A nanobody against a DUF4082 protein from Ferruginibacter

The target, a DUF4082 domain-containing protein from Ferruginibacter (possibly one domain of it): MKKIALSVTAALLLTSFFSCKKETGKPPAVIPVQQGAVEQLIKEADPTAASDGQTYELGVAFKSAVKGNIQTLKLHLPQSGEYRVTLWKVTDQSIIAGNQLACTHADGWKDSLVVNIPIDANTPYILSVNTKVFYYFNGSSTTFPFTKGDITLTGYAGKISREQLFPDLPLSQTPAGFVDFTFQPMQ

The starting binder, a 119-residue nanobody: EVQLVESGGGVVQPGGSLRLSCAASGSNFTFLITAWYRQAPGKQRELVALIRPLGITESADSVKGRFTISRVNAKDTVYLQMNSLRPEDTALYYCYMLVSRNGVDGDYWGQGTLVTVSS

Modelled complex:
Amino acid sequence: MKKIALSVTAALLLTSFFSCKKETGKPPAVIPVQQGAVEQLIKEADPTAASDGQTYELGVAFKSAVKGNIQTLKLHLPQSGEYRVTLWKVTDQSIIAGNQLACTHADGWKDSLVVNIPIDANTPYILSVNTKVFYYFNGSSTTFPFTKGDITLTGYAGKISREQLFPDLPLSQTPAGFVDFTFQPMQ
Amino acid sequence: EVQLVESGGGVVQPGGSLRLSCAASGSNFTFLITAWYRQAPGKQRELVALIRPLGITESADSVKGRFTISRVNAKDTVYLQMNSLRPEDTALYYCYMLVSRNGVDGDYWGQGTLVTVSS
Repeated sequence: MKKIALSVTAALLLTSFFSCKKETGKPPAVIPVQQGAVEQLIKEADPTAASDGQTYELGVAFKSAVKGNIQTLKLHLPQSGEYRVTLWKVTDQSIIAGNQLACTHADGWKDSLVVNIPIDANTPYILSVNTKVFYYFNGSSTTFPFTKGDITLTGYAGKISREQLFPDLPLSQTPAGFVDFTFQPMQ
Repeated sequence: EVQLVESGGGVVQPGGSLRLSCAASGSNFTFLITAWYRQAPGKQRELVALIRPLGITESADSVKGRFTISRVNAKDTVYLQMNSLRPEDTALYYCYMLVSRNGVDGDYWGQGTLVTVSS
């Protein structure tokens, strides 16, 4: 028998041999897409539309229990228009993705953009929107952390800026409901 | 209708502290901007500090580091903590609020509370 050291490689191979038969077996079952956690958080709230003459980078901080993809981005804002939405990695404040997303205002959360952005497990991110107009709550009803499916929302963040800058100010009386996302876990 | 009632003014020595309060009365309103203004004798009314809807605060340069504005939404009350008071802080202090009510914005002023800083 020929030394299979080579075919050990095989694993490669079993490939090899092994096969090289195709892979085999059935495709993995599709794991359902998880709907937006921000939308659930504010489901019972009655927010106030506001503007104070400043442009804000306003966002929600979150992490996922598992690896997966942000499938869609969503908006809920009091004025229709085109808005810059940015995904940030908190640890180094880097931009993972930047997108423009329309808001029609008609139904809130009805506008979405398919993006399919991979994110890591247990890694802090911020998803933000740049806007002059926003919703907020005048009260203390928001409770963090808030978990829906694999997504845990950990707080809101903001910055007064027209430019794409990392929203580094935690908001203690936080507006809610201006940016959200759907999530497809990998497991 | 919203009414604002200030309190906490008085006479203090230089270097002293005071805490002003402004209580809003009424129902079904939401704070947008809340602020303190002051008017010294013979001078124009000036902004001292404000809170934006998202809780970001701003203060006049003349009071930075000495005065702190805060808001407790559950009590419908805005505060001004004044530390290291100086004679030039002597003024009538006014509470100001911009609020939203049923989607309509309205602004309101208090009648003022007097702060006198003298030895």

The target's site spans strands and loops. It combines aromatic Y56, F134 and Y136 and aliphatic L58, I160, L169 and L171 with polar T48 and N138 and acidic D52. The starting binder meets it with its CDR1 and CDR2 loops. Numbering is sequential along each chain, not by an antibody scheme.

Every structure here is computed, as is every verdict on whether binding rises, falls or holds; nothing is measured. Each variant is built on, and compared with, the best design so far, called the incumbent.

1. R52N and L54F alter CDR2, where R52 forms a salt bridge with target D52 and L54 rests against target Y56, L58 and F134. Computed binding goes down, and the starting design remains the incumbent. The variant has no reliable docked position. Asparagine cannot supply arginine's charge, and phenylalanine may fit the leucine's space badly.

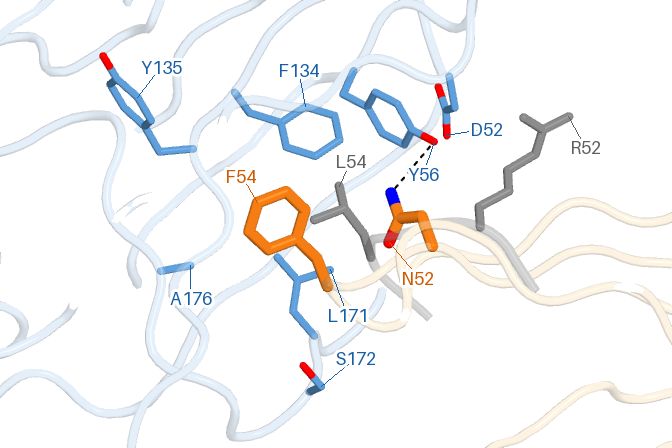
L54F and R52N near target D52, Y56 and F134, with old side chains gray, new ones orange and target residues blue. These views use one predicted model apiece and draw its polar contacts as dashes; only those that persist from model to model count as bonds in the text.

2. F31I changes a CDR1 residue whose backbone hydrogen-bonds to target Y136, while R52E replaces the partner of target D52. Predicted affinity decreases, and both are dropped. No dependable complex emerges, but repulsion between the new glutamate and the target's aspartate is a plausible cause.

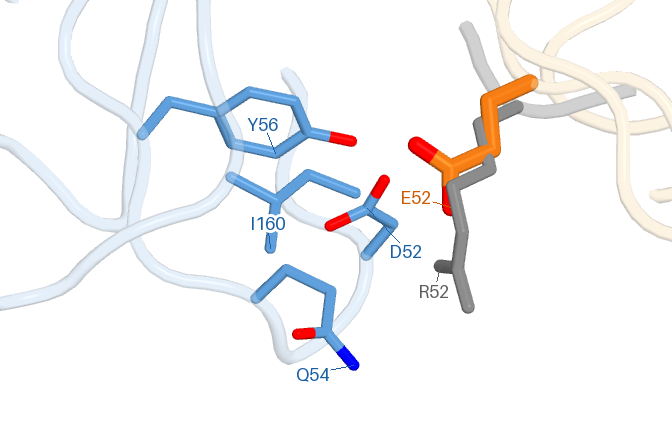
R52E, laid onto the earlier design's pose, near target D52, Q54 and Y56.

3. This variant combines L32R, P53E and S100N. Binder L32 lies against target Y136, P53 against target D52, F134 and Y136, and S100 in CDR3 only grazes target T48. It is a poorer predicted binder and is discarded. Its placement is uncertain, though charges may sit badly on this aromatic surface, especially an acid near target D52.

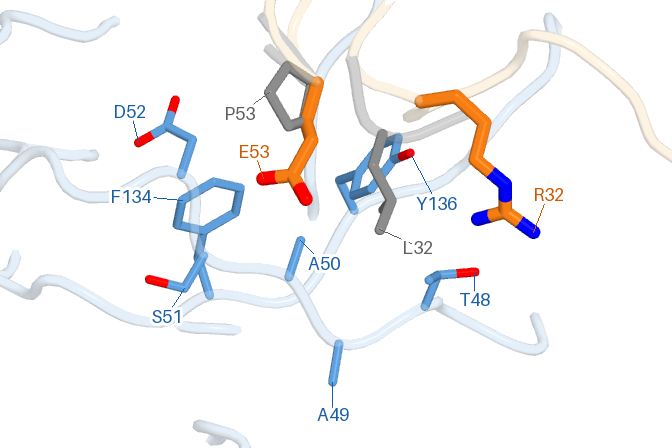
P53E and L32R, laid onto the earlier design's pose, near target D52, F134 and Y136.

4. F31Y, L54Y and I56W are made together. F31 bonds through its backbone to target Y136, L54 meets target Y56, L58 and F134, and I56 touches target Y56, I160 and L169. The incumbent stays, as computed binding goes down. The docking is unreliable; large rings at both CDR2 positions may crowd the hydrophobic patch.

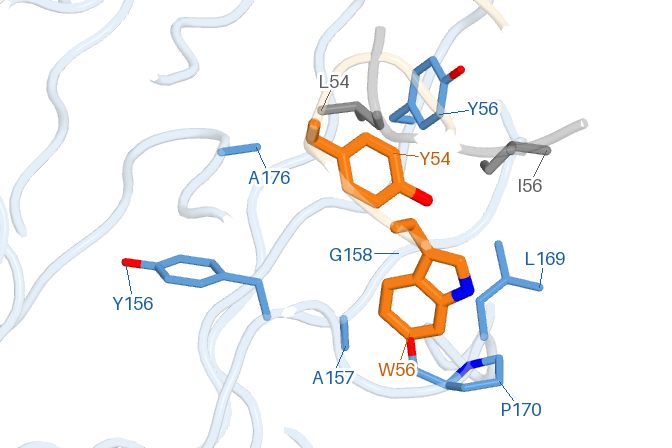
L54Y and I56W near target Y56, G158, L169 and A176.

5. The replacements are F29A, F31W and I56M. F29 brushes target N138, F31 has its backbone bond to target Y136, and I56 contacts target Y56, I160 and L169. Predicted affinity decreases, so none is kept. Without a trustworthy pose the cause is open, though removing the ring of F29 could loosen CDR1 itself.

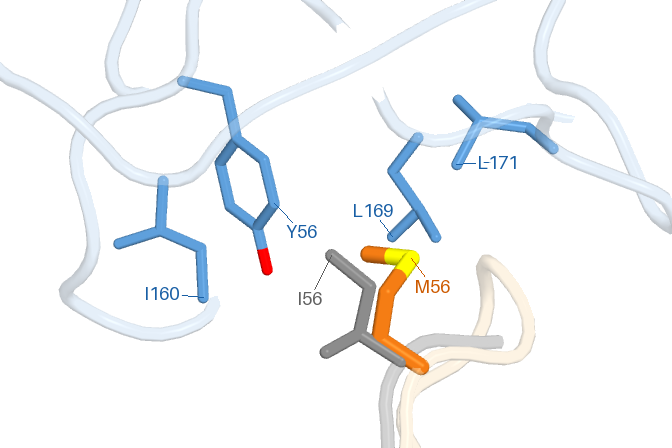
I56M, laid onto the earlier design's pose, near target Y56, I160, L169 and L171.

6. R52K exchanges the basic residue paired with target D52, and P53H replaces the proline lying on target D52, F134 and Y136. The result is a poorer predicted binder, which is set aside. It does not dock convincingly. Lysine keeps the charge but may lack arginine's reach and forked hydrogen bonding, while histidine brings polarity to an aromatic contact.

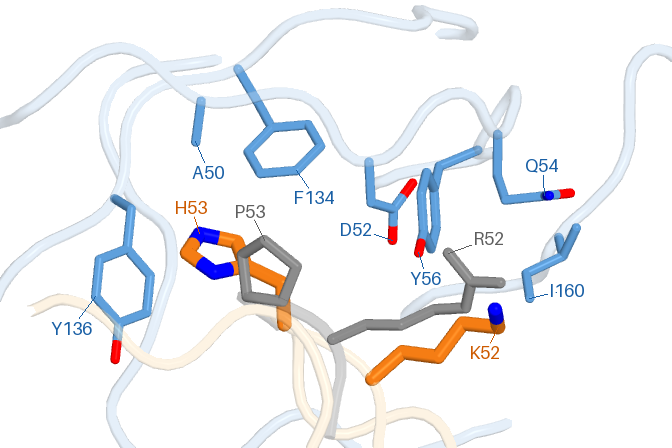
P53H and R52K near target D52, Q54, F134 and Y136.

7. T30Y, F31Y and I56T involve both loops. T30 hydrogen-bonds to target T48 and also touches Y136 and N138; F31 bonds to target Y136, and I56 meets target Y56, I160 and L169. Computed binding goes down, leaving the incumbent in place. No pose is well supported. Tyrosine may be too bulky at binder position 30, and threonine offers less nonpolar surface at 56.

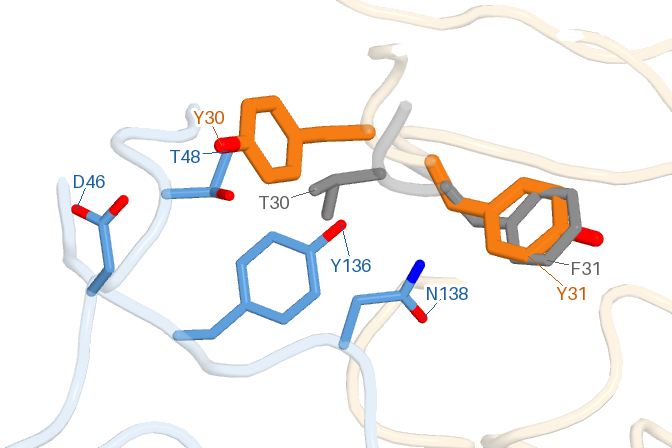
T30Y and F31Y, laid onto the earlier design's pose, near target T48, Y136 and N138.

8. T30E and F31L change the CDR1 residues bonded to target T48 and Y136, and E58N changes a CDR2 residue just within reach of target I160. Predicted affinity decreases, and the variant is abandoned. Its position is again unresolved, although a charged glutamate may be costly to bury where threonine sits.

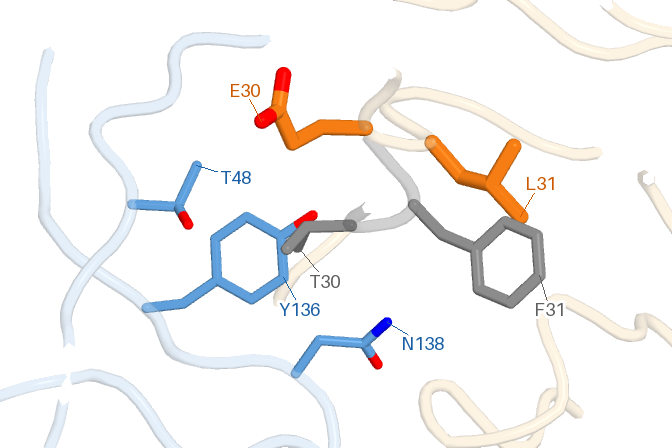
T30E and F31L near target T48, Y136 and N138.

9. F31P replaces the residue whose backbone bonds to target Y136, and I56F the one against target Y56, I160 and L169. This is a better predicted binder and becomes the incumbent. P31 keeps the backbone bond, necessarily through its carbonyl, and adds contact with target N138. F56 retains the isoleucine's partners and extends to target G158, K159 and L171. The flat ring probably covers this patch more fully, and proline may stiffen CDR1, but their contributions cannot be separated.

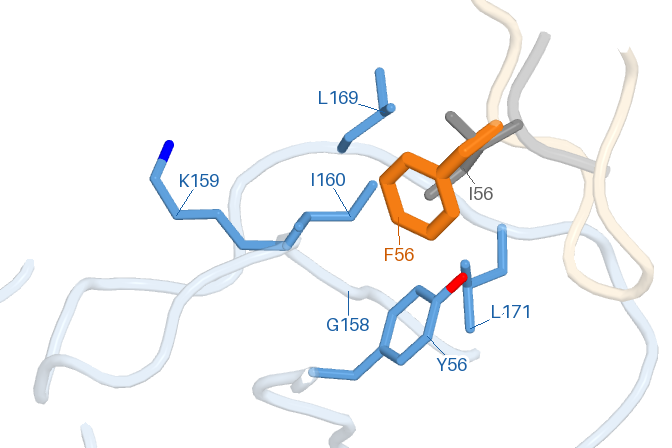
I56F among target Y56, G158, K159, I160, L169 and L171.

10. T30I and P53L follow. In the incumbent, T30 lies against target T48, Y136 and N138, and P53 against target D52 and Y136. Computed binding goes up, and both are carried forward. I30 touches only target T48, L53 rests on target F134 and Y136, and L54 gains target A176. P31 loses its backbone bond, and R52 loses its packing on target D52 and a hydrogen bond to that residue's backbone. Better nonpolar coverage of the aromatic rings may outweigh these losses, though the contacts alone do not settle it.

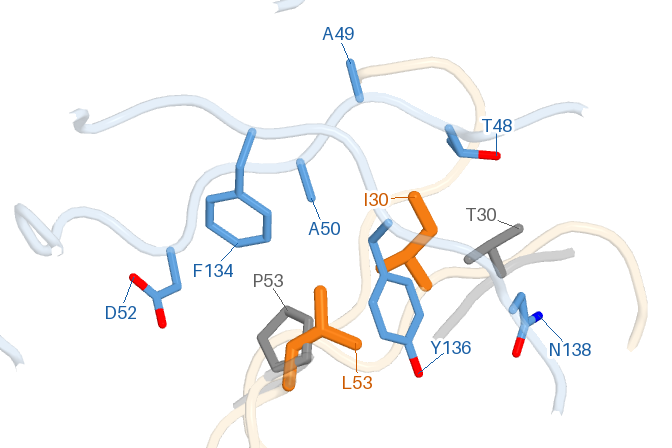
P53L and T30I near target T48, D52, F134 and Y136.

11. G55R replaces a glycine that grazes target S172, and F56Q the ring spread over target Y56, G158, K159, I160, L169 and L171. Predicted affinity decreases sharply, and neither is retained. R55 still only skims target S172, Q56 keeps just target I160 and L169, and L54 loses target A176. A polar amide is probably a poor substitute for the ring, and losing glycine may also strain the CDR2 turn.

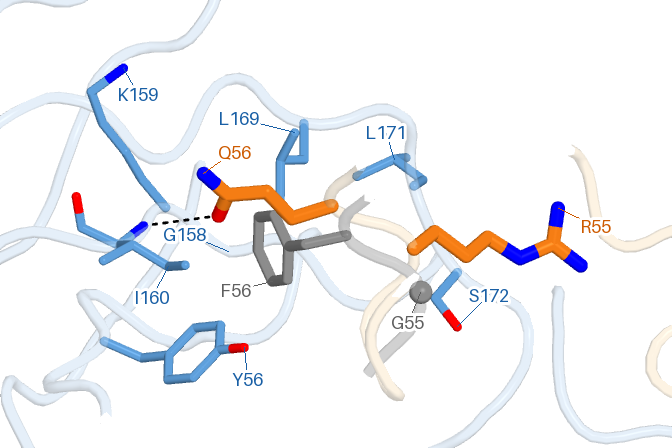
F56Q and G55R near target Y56, I160, L169, L171 and S172.

12. L32N and L54E exchange leucines. L32 now lightly touches target A50, S51 and D52, while L54 sits against target Y56, L58, F134 and A176. The variant is a far poorer predicted binder, so the incumbent stands. No credible pose is found. Burying a carboxylate among the nonpolar neighbors of binder position 54 is the likeliest penalty.

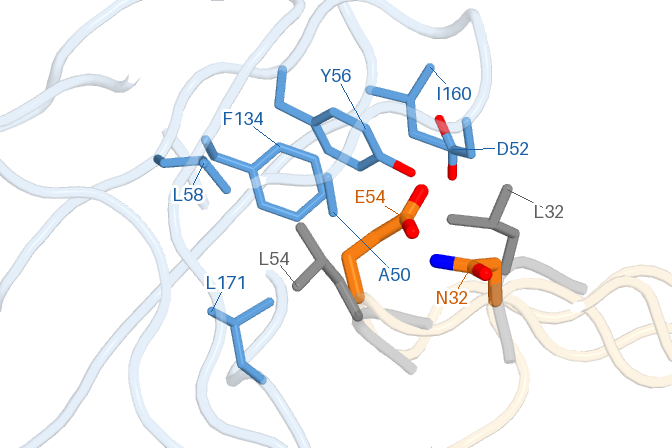
L54E and L32N, laid onto the earlier design's pose, near target D52, Y56, L58 and F134.

13. L54Y and G55Y put tyrosines where leucine meets target Y56, L58, F134 and A176 and glycine borders target S172. Computed binding goes down steeply, and the pair is rejected. Y54 keeps target F134 and A176 but trades target Y56 and L58 for Y136, L171 and T174; Y55 leans on target L171. The larger ring seems displaced from the leucine's niche, and the turn may again miss its glycine.

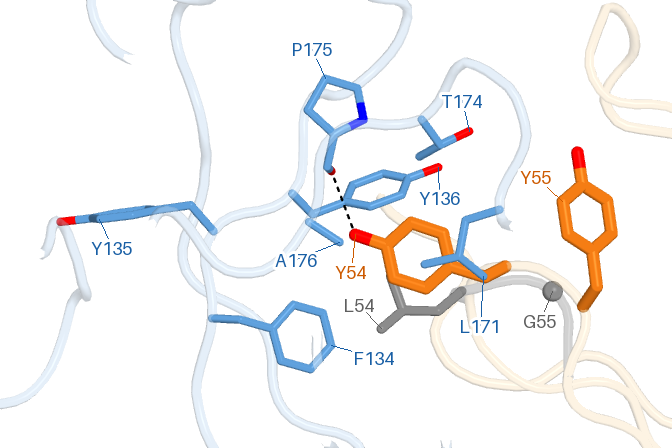
L54Y and G55Y near target F134, Y136, L171, T174 and A176.

14. L54V shortens the side chain on target Y56, L58, F134 and A176, and F56W enlarges the ring on the neighboring patch around target I160. Predicted affinity decreases, and the incumbent is unchanged. V54 exchanges target A176 for L171. W56 holds target K159, I160 and L169 but loses target Y56, G158 and L171. Both remain hydrophobic, which suggests that shape matters as well.

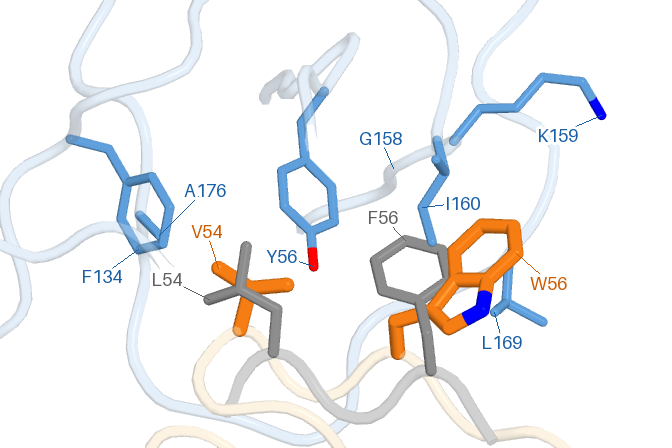
L54V and F56W near target Y56, F134, K159, I160 and L169.

15. T57I in CDR2 joins V99I and N102D in CDR3, all at positions without persistent target contact. Computed binding goes up, making this variant the incumbent. The new residues make no lasting contact either, so the interface does not explain the gain. An indirect effect on loop shape is possible.

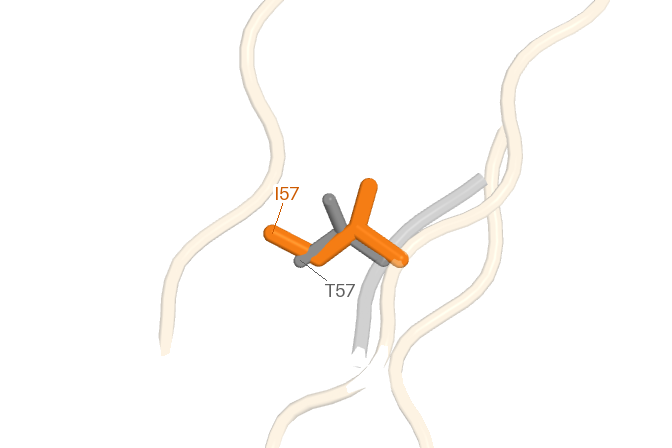
T57I, with no target residue close enough to be drawn.

16. R52K and L54F act on CDR2, where R52 pairs with target D52 and lies against target Q54, and L54 now touches target Y56, F134, T174 and A176. This is a much poorer predicted binder and is not adopted. Its docking is unreliable. The result fits a preference for arginine and leucine here, although neither replacement is tested alone.

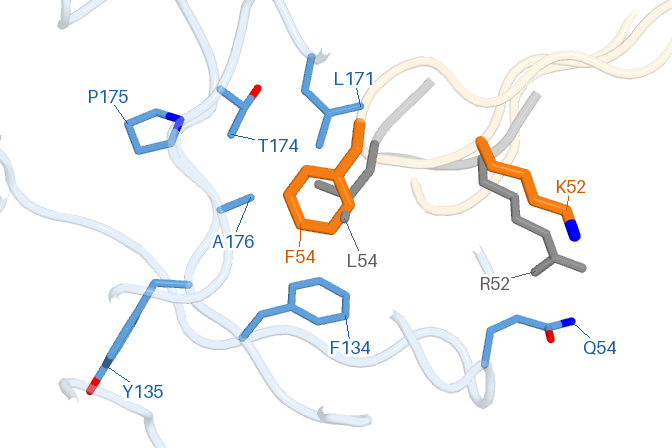
L54F and R52K near target Q54, F134, T174 and A176.

The best design overall is variant 15, carrying T30I, F31P, P53L, I56F, T57I, V99I and N102D. It is a far better predicted binder than the start, with a modelled interface of moderate confidence.

Its sequence: EVQLVESGGGVVQPGGSLRLSCAASGSNFIPLITAWYRQAPGKQRELVALIRLLGFIESADSVKGRFTISRVNAKDTVYLQMNSLRPEDTALYYCYMLISRDGVDGDYWGQGTLVTVSS

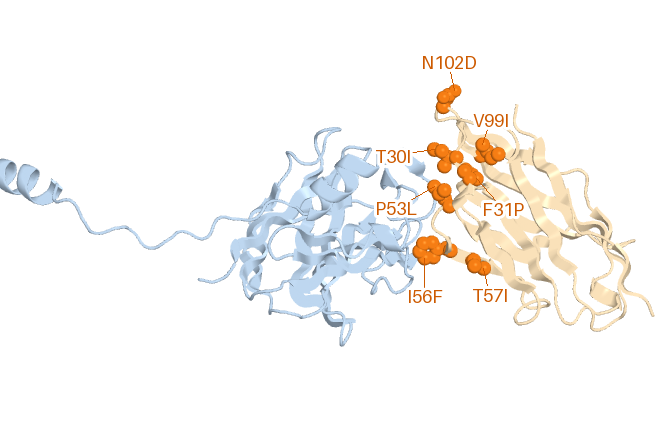
The whole final complex, with the target pale blue, the binder pale orange and side chains that differ from the start as orange spheres.

The predictions favor a binder whose CDR2 sets a salt bridge beside a closely fitted hydrophobic surface. Arginine at 52 pairs with target D52. Leucine at 53 covers target F134 and Y136, and leucine at 54 fits against target Y56, F134, T174 and A176. Phenylalanine at 56 spans target Y56, G158 to I160, L169 and L171. From CDR1, leucine at 32 rests on target S51 and D52, while isoleucine at 30 and proline at 31 accompany predicted gains without being principal contacts in the end.

The predictions disfavor replacing binder R52, even with lysine, or G55 with a bulky residue. They also disfavor polar or charged side chains at 32, 53, 54 and 56, aromatic rings or valine at 54, and tryptophan at 56. Because every variant combines replacements, these preferences are inferences from the overall pattern.